# Substitutions in a minibinder against a YdhG-like domain-containing protein

The target was a YdhG-like domain-containing protein.

Target sequence: MDKSKIQFKTIDDYIAPFPKNVRNILKELRLAIKETAPKVEETISYGIPTFDLNGRHLVHFAAYKNHIGFYPTQSGIQTFKNDLSSFKTSTGTIQFPLNKPIPFDLIKKIVKFRVKETESRKE

Starting binder sequence: SDKELQLLESVDTLTLVAKDFAGDYGAKLGYAYLKKNLTNGMKEAKEYEKKNGVTFEVSIDELYDKTMEEFKEFLKELEANQ

Here is the predicted structure of the unmutated complex.
């Protein structure tokens, strides 16, 4: 079945159909986010794993054929621009190749920044 | 409003995900992904306006059209580089 046609209800359901090596990466990424931001609520938005804080999307991630897509918003990427110089990025996406180590320490720093930004954003 | 800002952020995120889909799985699947999810998101936004008696500053239909048009331009560039 084409993955673009499946609407997952939970992050567990999203992770389940991937090969074991990808599932392990995704589980480790999920844990890193939850450990860094213990108050987030897990959900699925746009068909991908989503972590909400205070009713707002904090970060998302997804697995693709050759990379993990991480979506920490534009501010998360701009703030860590120098640390991200060896990865492909866009205004809102960071790509982590599956054939290279995933930089979980950097990901935790980005998540921590997004938590601080989200909590201070009450205007 | 905070709800309108959430809509705009959602459209941005969805478009980024669709670009990744298109890059990995091809333009056809990327386009189908965006069209499906954007259509659903716009429907939910219109339902919110109706339920709460509000009108967003952004036109929901214009946001949809602009987003799909810009994504089609992205797909043209993606295919030209293959």
């Amino acid at each position: 079945m084409d993955k673009s046609k499946i609407q997952f209800k939970t992050i567990d359901d999203y992770i389940a159909p991937f090969p074991k090596n990808v599932r392990n990466i995704l589980k480790e990424l999920r844990l890193a986010i939850k450990e860094t931001a213990p108050k987030v609520e897990e959900t699925i938005s746009y068909g991908i794993p989503t972590f909400d804080l205070n009713g707002r999307h904090l970060v998302h991630f997804a697995a693709y054929k050759n990379h993990i897509g991480f979506y920490p918003t534009q501010s998360g990427i701009q703030t860590f621009k120098n640390d991200l110089s060896s990865f492909k990025t866009s205004t809102g996406t960071i790509q982590f190749p599956l054939n290279k180590p995933i930089p979980f320490d950097l990901i935790k720093k980005i998540v921590k920044f997004r938590v601080k930004e989200t909590e201070s954003r009450k205007e | 409003s905070d709800k309108e800002l959430q809509l705009l952020e959602s459209v941005d995120t969805l478009t980024l995900v669709a670009k990744d889909f298109a890059g990995d799985y091809g333009a056809k699947l990327g386009y189908a992904y965006l069209k499906k999810n954007l259509t659903n998101g716009m429907k939910e936004a219109k339902e919110y306006e109706k339920k709460n008696g509000v009108t967003f500053e952004v036109s929901i239909d214009e946001l949809y059209d602009k987003t799909m048009e810009e994504f089609k331009e992205f797909l043209k560039e993606l295919e030209a580089n293959q």

All structures and changes in binding were computed, not measured.

1. The first design changed aspartate 20 to tryptophan in helix 1 of the starting binder, the initial baseline. Asp20 had rested against target Tyr64 and hydrogen bonded to target Tyr71 and Gln95. The predicted effect on binding was strongly detrimental. No reliable pose emerged, perhaps because the bulky indole could not replace the carboxylate's hydrogen bonds.

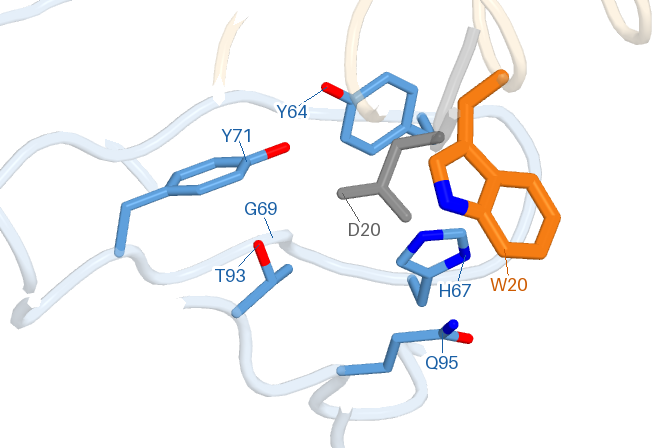
Aspartate 20 to tryptophan, with the old side chain gray, the new one orange, and target residues, including Tyr64, Tyr71 and Gln95, blue. In every panel, a dashed line is a polar contact in that particular model; only those that persist from model to model count as bonds in the text.

2. Changing aspartate 20 to isoleucine removed the same hydrogen-bonding group. Put simply, the binder was predicted to hold the target much less tightly. It could not be placed with confidence, which suggested that a hydrocarbon left the target's polar groups without a partner.

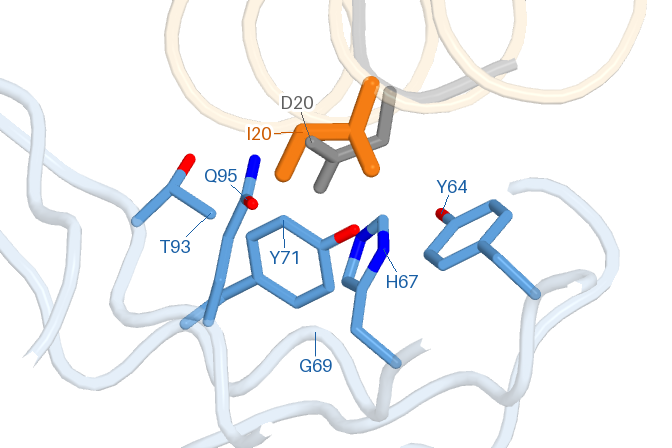
Aspartate 20 to isoleucine, laid onto the baseline pose, near target Tyr64, Tyr71 and Gln95.

3. Aspartate 24 to leucine altered a helix 1 residue that touched target Tyr64 and Lys65 and hydrogen bonded to the target backbone at Lys65 and Asn66. The model suggested that this hindered recognition. The pose became uncertain, possibly because leucine added bulk while giving up those bonds.

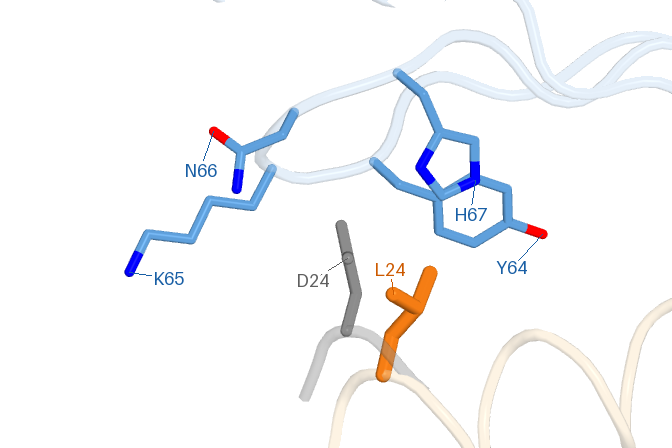
Aspartate 24 to leucine, near target Tyr64, Lys65 and Asn66.

4. Leucine 29 to arginine changed a helix 2 position with no persistent target contact. Carrying it, the binder was about equal to the baseline in predicted binding, and the substitution was not kept. Binder Asn37 now touched target Tyr46, but Arg29 found no lasting partner, which probably explained the tolerance.

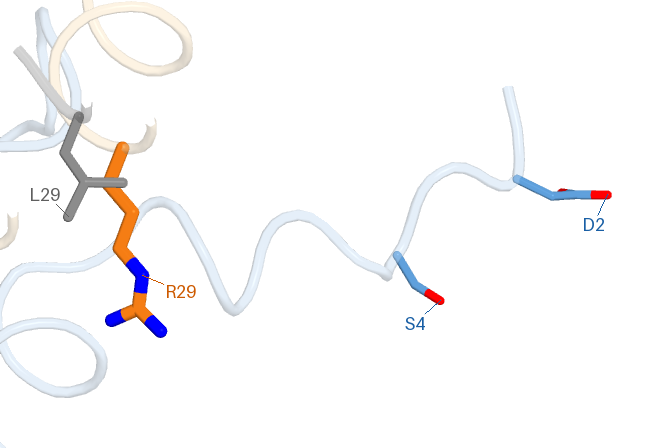
Leucine 29 to arginine, with target Asp2 and Ser4.

5. Valine 17 to arginine replaced a helix 1 residue nestled against target Ile48 and Tyr71. Predicted binding moved sharply downward. No dependable pose remained; a long, charged side chain was presumably ill suited to this hydrophobic patch.

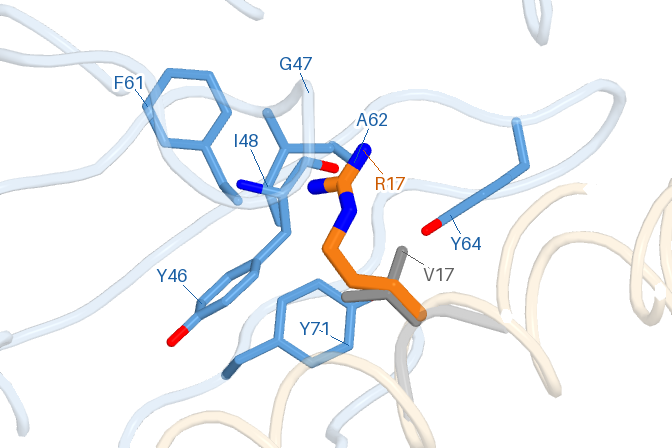
Valine 17 to arginine, laid onto the baseline pose, near target Ile48 and Tyr71.

6. Aspartate 24 to serine shortened the residue that met target Tyr64, Lys65 and Asn66. The computed effect on binding was favorable, and this design became the baseline. Ser24 still touched Tyr64 and made a backbone hydrogen bond with Lys65, while binder Asp20 gained a hydrogen bond to target His67. A smaller side chain may have let the helix settle more comfortably.

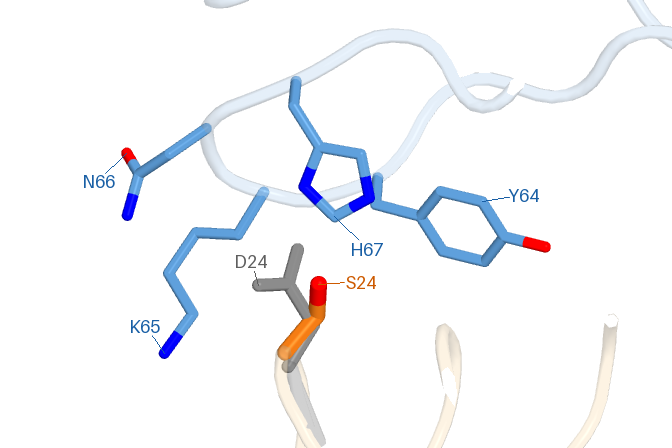
Aspartate 24 to serine, near target Tyr64, Lys65 and His67.

7. Aspartate 20 to tyrosine removed a carboxylate now bonded to target His67, Tyr71 and Gln95. In short, the binder was expected to stick far less tightly. Its placement was unresolved, and a single hydroxyl on a large ring probably could not reproduce that compact network.

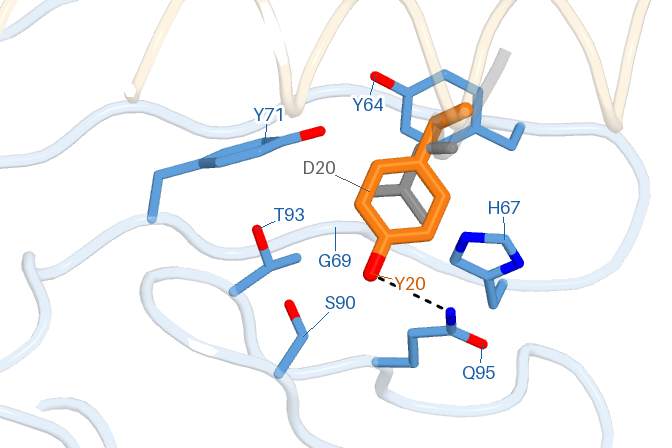
Aspartate 20 to tyrosine, near target His67, Tyr71 and Gln95.

8. Leucine 14 to serine altered a helix 1 residue lying against target Tyr46. The model suggested severely hindered recognition. It offered no trustworthy pose, plausibly because small, polar serine could not supply leucine's hydrophobic packing.

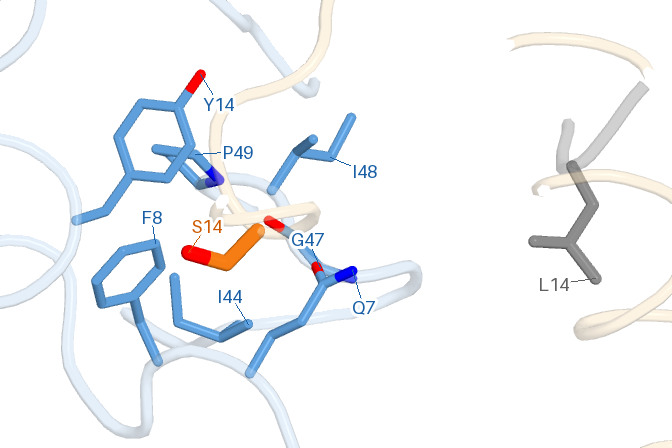
Leucine 14 to serine, laid onto the baseline pose, near target Ile44, Ile48 and Pro49.

9. Glycine 23 to glutamate added a side chain where helix 1 had made no lasting target contact. With it, the binder improved in predicted binding and became the baseline. Glu23 formed a salt bridge with target Lys88 and a hydrogen bond with target Gln95, apparently extending the polar network around binder Asp20.

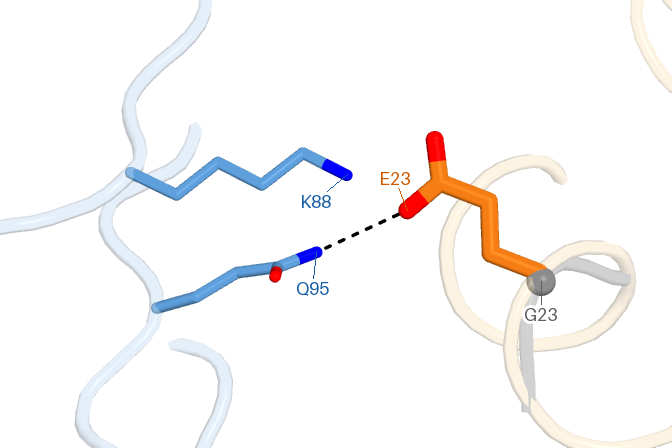
Glycine 23 to glutamate, with target Lys88 and Gln95.

10. Phenylalanine 21 to isoleucine replaced a helix 1 ring that leaned on target Tyr64. Predicted binding moved sharply upward, making this design the baseline. Ile21 only grazed Tyr64, and binder Ser24 lost its packing against that ring, so the contacts did not explain the gain. Relief of crowding was one possibility.

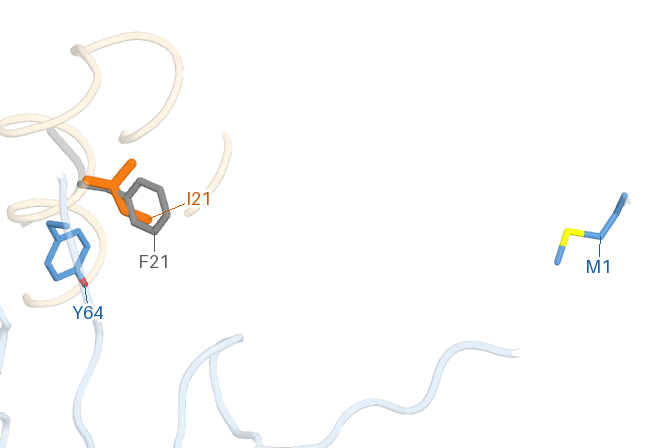
Phenylalanine 21 to isoleucine, with target Met1 and Tyr64.

11. Threonine 13 to lysine lengthened a helix 1 residue in contact with target Tyr46 and His60. The effect on modelled binding was strongly detrimental. Lys13 touched the same two residues, leaving the cause unclear, although its length or charge may have been hard to accommodate.

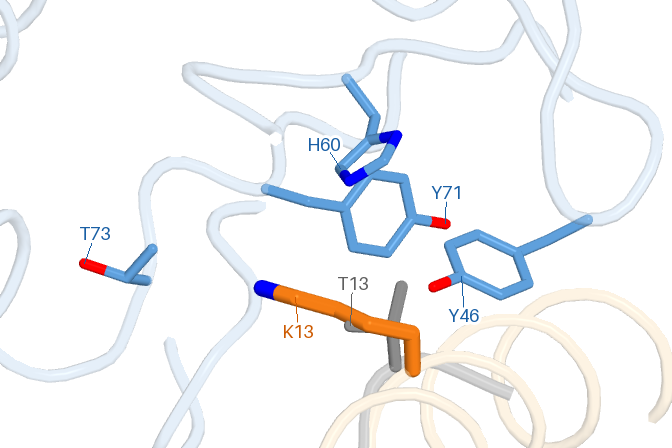
Threonine 13 to lysine, near target Tyr46 and His60.

12. Glutamate 23 to arginine reversed the charge of the residue paired with target Lys88 and Gln95. Put simply, the predicted grip on the target loosened. The salt bridge disappeared, Arg23 only brushed Gln95, and binder Asp20 lost its bond to that glutamine, although binder Ser24 regained packing against target Tyr64. The positive Lys88 likely favored an acidic neighbor.

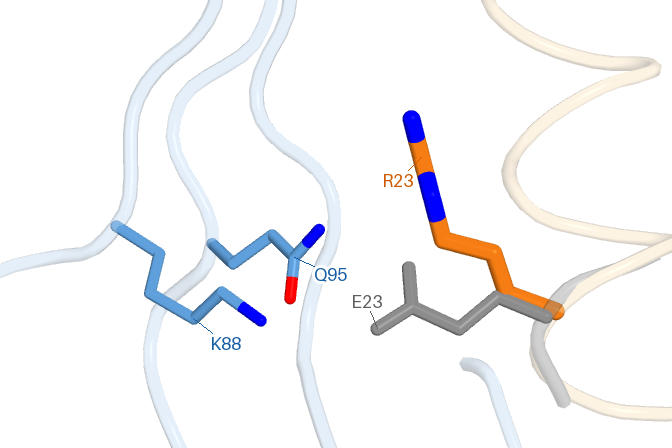
Glutamate 23 to arginine, with target Lys88 and Gln95.

13. Aspartate 20 to histidine replaced the residue that lay against target Tyr64 and His67 and bonded to His67, Tyr71 and Gln95. The model indicated greatly hindered recognition. In a shifted pose, His20 touched Tyr64 and hydrogen bonded to the backbone of target Ala63. Binder Leu16 gained contact with target Thr93, but the binder lost Ser10's bond to target Tyr46, Thr13's contact with target His60 and Glu23's salt bridge. Polarity alone seemed insufficient to hold the helix in place.

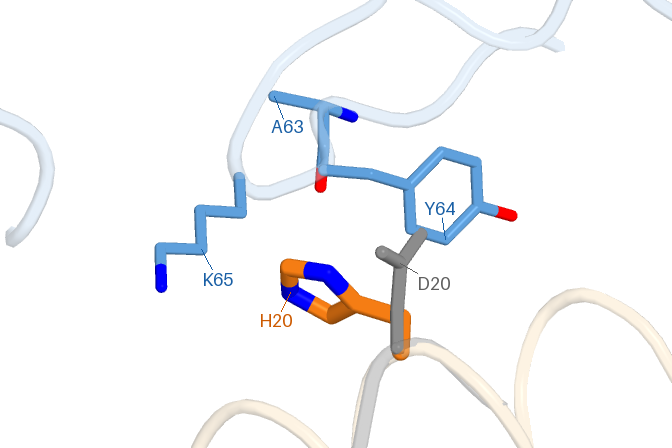
Aspartate 20 to histidine, with the old binder laid onto the new pose, near target Ala63, Tyr64 and Lys65.

14. Serine 24 to methionine enlarged a residue that only lightly touched target Tyr64, Lys65 and His67. Carrying it, the binder was greatly impaired in predicted binding relative to the baseline. Met24 packed against Tyr64 and Lys65, but binder Asp20 lost its hydrogen bond to His67, suggesting that the added bulk disturbed a more valuable interaction.

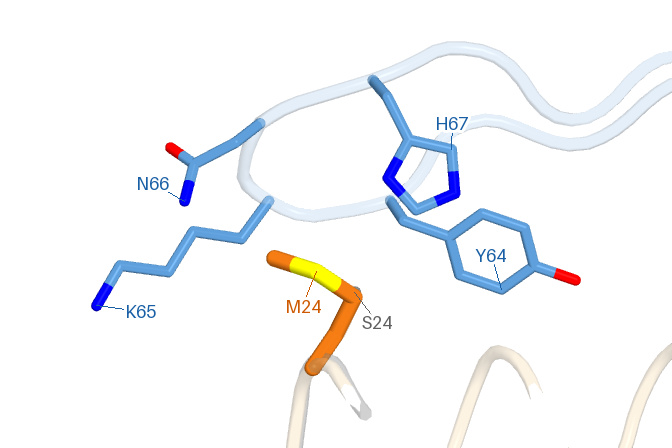
Serine 24 to methionine, near target Tyr64, Lys65 and His67.

15. Serine 10 to glutamate changed a helix 1 residue that touched and hydrogen bonded to target Tyr46. Predicted binding moved in neither direction appreciably, and the baseline stood. Glu10 kept the packing without the hydrogen bond, implying that this bond contributed little.

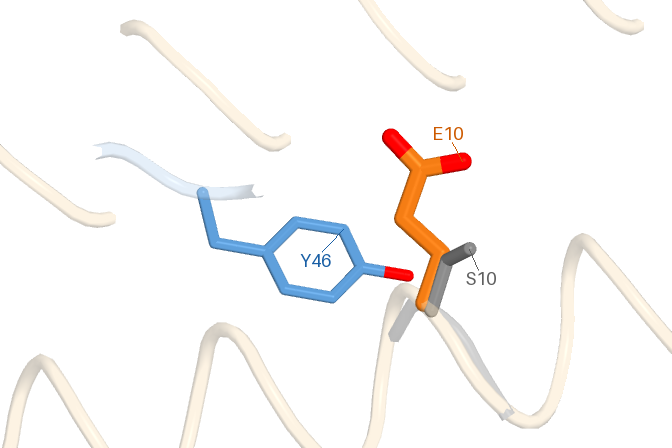
Serine 10 to glutamate, with target Tyr46.

16. Asparagine 40 to aspartate altered a helix 2 residue with no consistent target contact. The computed effect on binding was essentially neutral, and the substitution was not retained. Asp40 likewise found no partner, so its charge was probably too distant to matter.

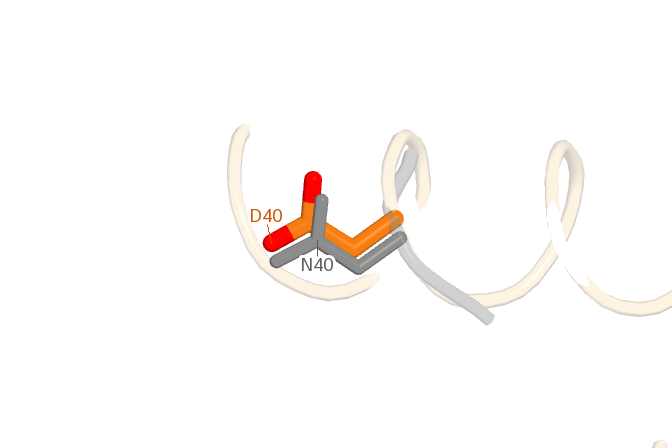
Asparagine 40 to aspartate, with no target residue close enough to draw.

17. Aspartate 20 to valine exchanged the partner of target His67, Tyr71 and Gln95 for a nonpolar residue of similar size. In plain terms, the binder was predicted to stick much less tightly. No convincing pose was found, suggesting that the site needed aspartate's chemistry as well as its compactness.

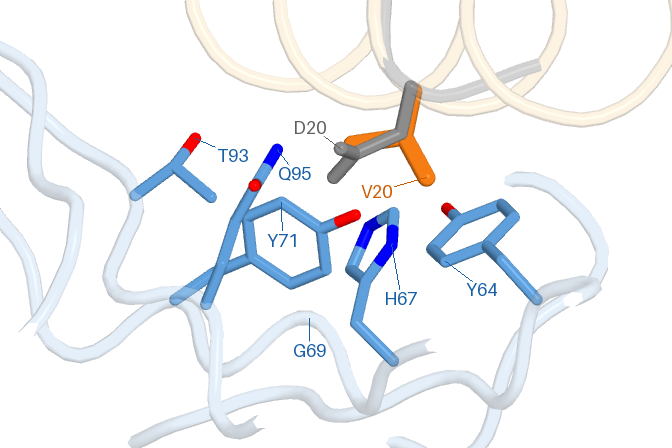
Aspartate 20 to valine, laid onto the baseline pose, near target His67, Tyr71 and Gln95.

18. Serine 24 to asparagine put an amide where serine had skimmed target Tyr64, Lys65 and His67. The model suggested much poorer recognition. Asn24 packed against Tyr64 and hydrogen bonded to His67, while binder Ser10 lost its bond to target Tyr46. Since aspartate, leucine and methionine also fared less well than serine, size was the likeliest constraint.

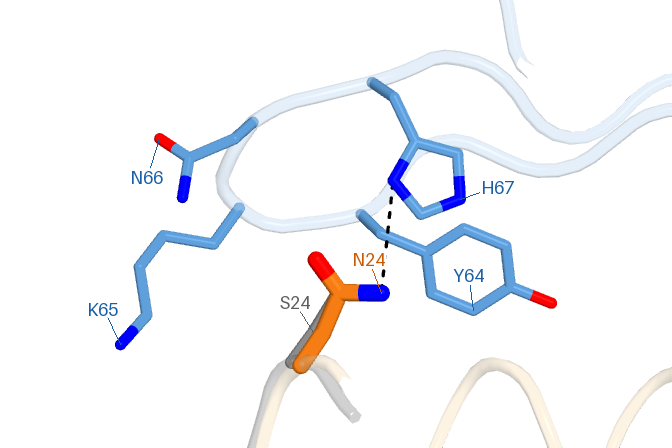
Serine 24 to asparagine, near target Tyr64, Lys65 and His67.

19. Aspartate 20 to lysine reversed the charge of the residue bonded to target His67, Tyr71 and Gln95. With this substitution, the binder was severely impaired in predicted binding. Its pose was undetermined, probably because a long side chain ending in a hydrogen bond donor could not replace a short acceptor.

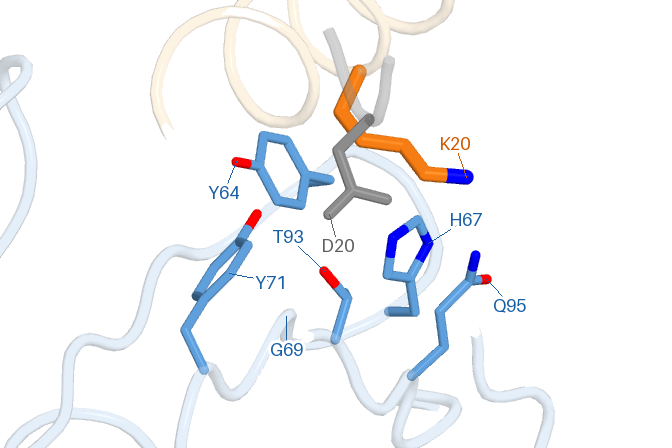
Aspartate 20 to lysine, near target His67, Tyr71 and Gln95.

Design 10 was the best overall. It combined aspartate 24 to serine, glycine 23 to glutamate and phenylalanine 21 to isoleucine, and was predicted to bind far better than the start, through a confidently modelled interface.

Final binder sequence: SDKELQLLESVDTLTLVAKDIAESYGAKLGYAYLKKNLTNGMKEAKEYEKKNGVTFEVSIDELYDKTMEEFKEFLKELEANQ

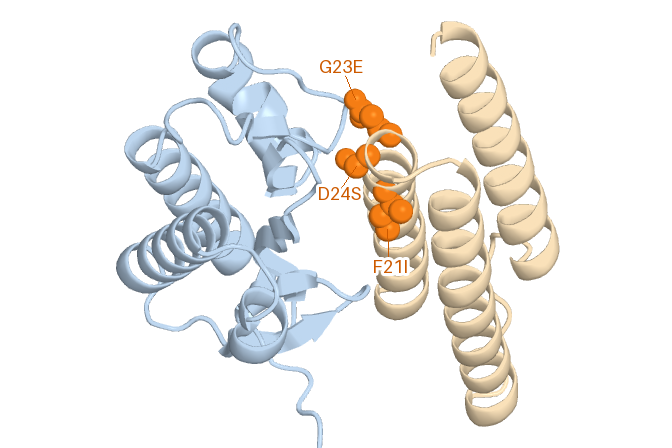
The final complex, with the target pale blue, the binder pale orange and the side chains that differ from the start as orange spheres.

The predictions favored a binder whose first helix carried both a polar network and a packing surface. The network centered on Asp20, hydrogen bonded to target His67, Tyr71 and Gln95, and every replacement tried there was very costly. An acidic Glu23 extended it to target Lys88. For packing, the predictions favored hydrophobic Leu14 and Val17 against target Tyr46 and Tyr71, respectively, and compact Thr13 against target Tyr46 and His60. Binder Leu16, Tyr25 and Tyr33 also made contacts but were not varied, while positions 10, 29 and 40 each tolerated the one substitution tried.

Near target Tyr64, the predictions preferred light contact, with isoleucine over phenylalanine at binder position 21 and a small serine at 24. They disfavored larger residues at 24, a small polar residue at 14, and long, positively charged side chains at 13, 17, 20 and 23.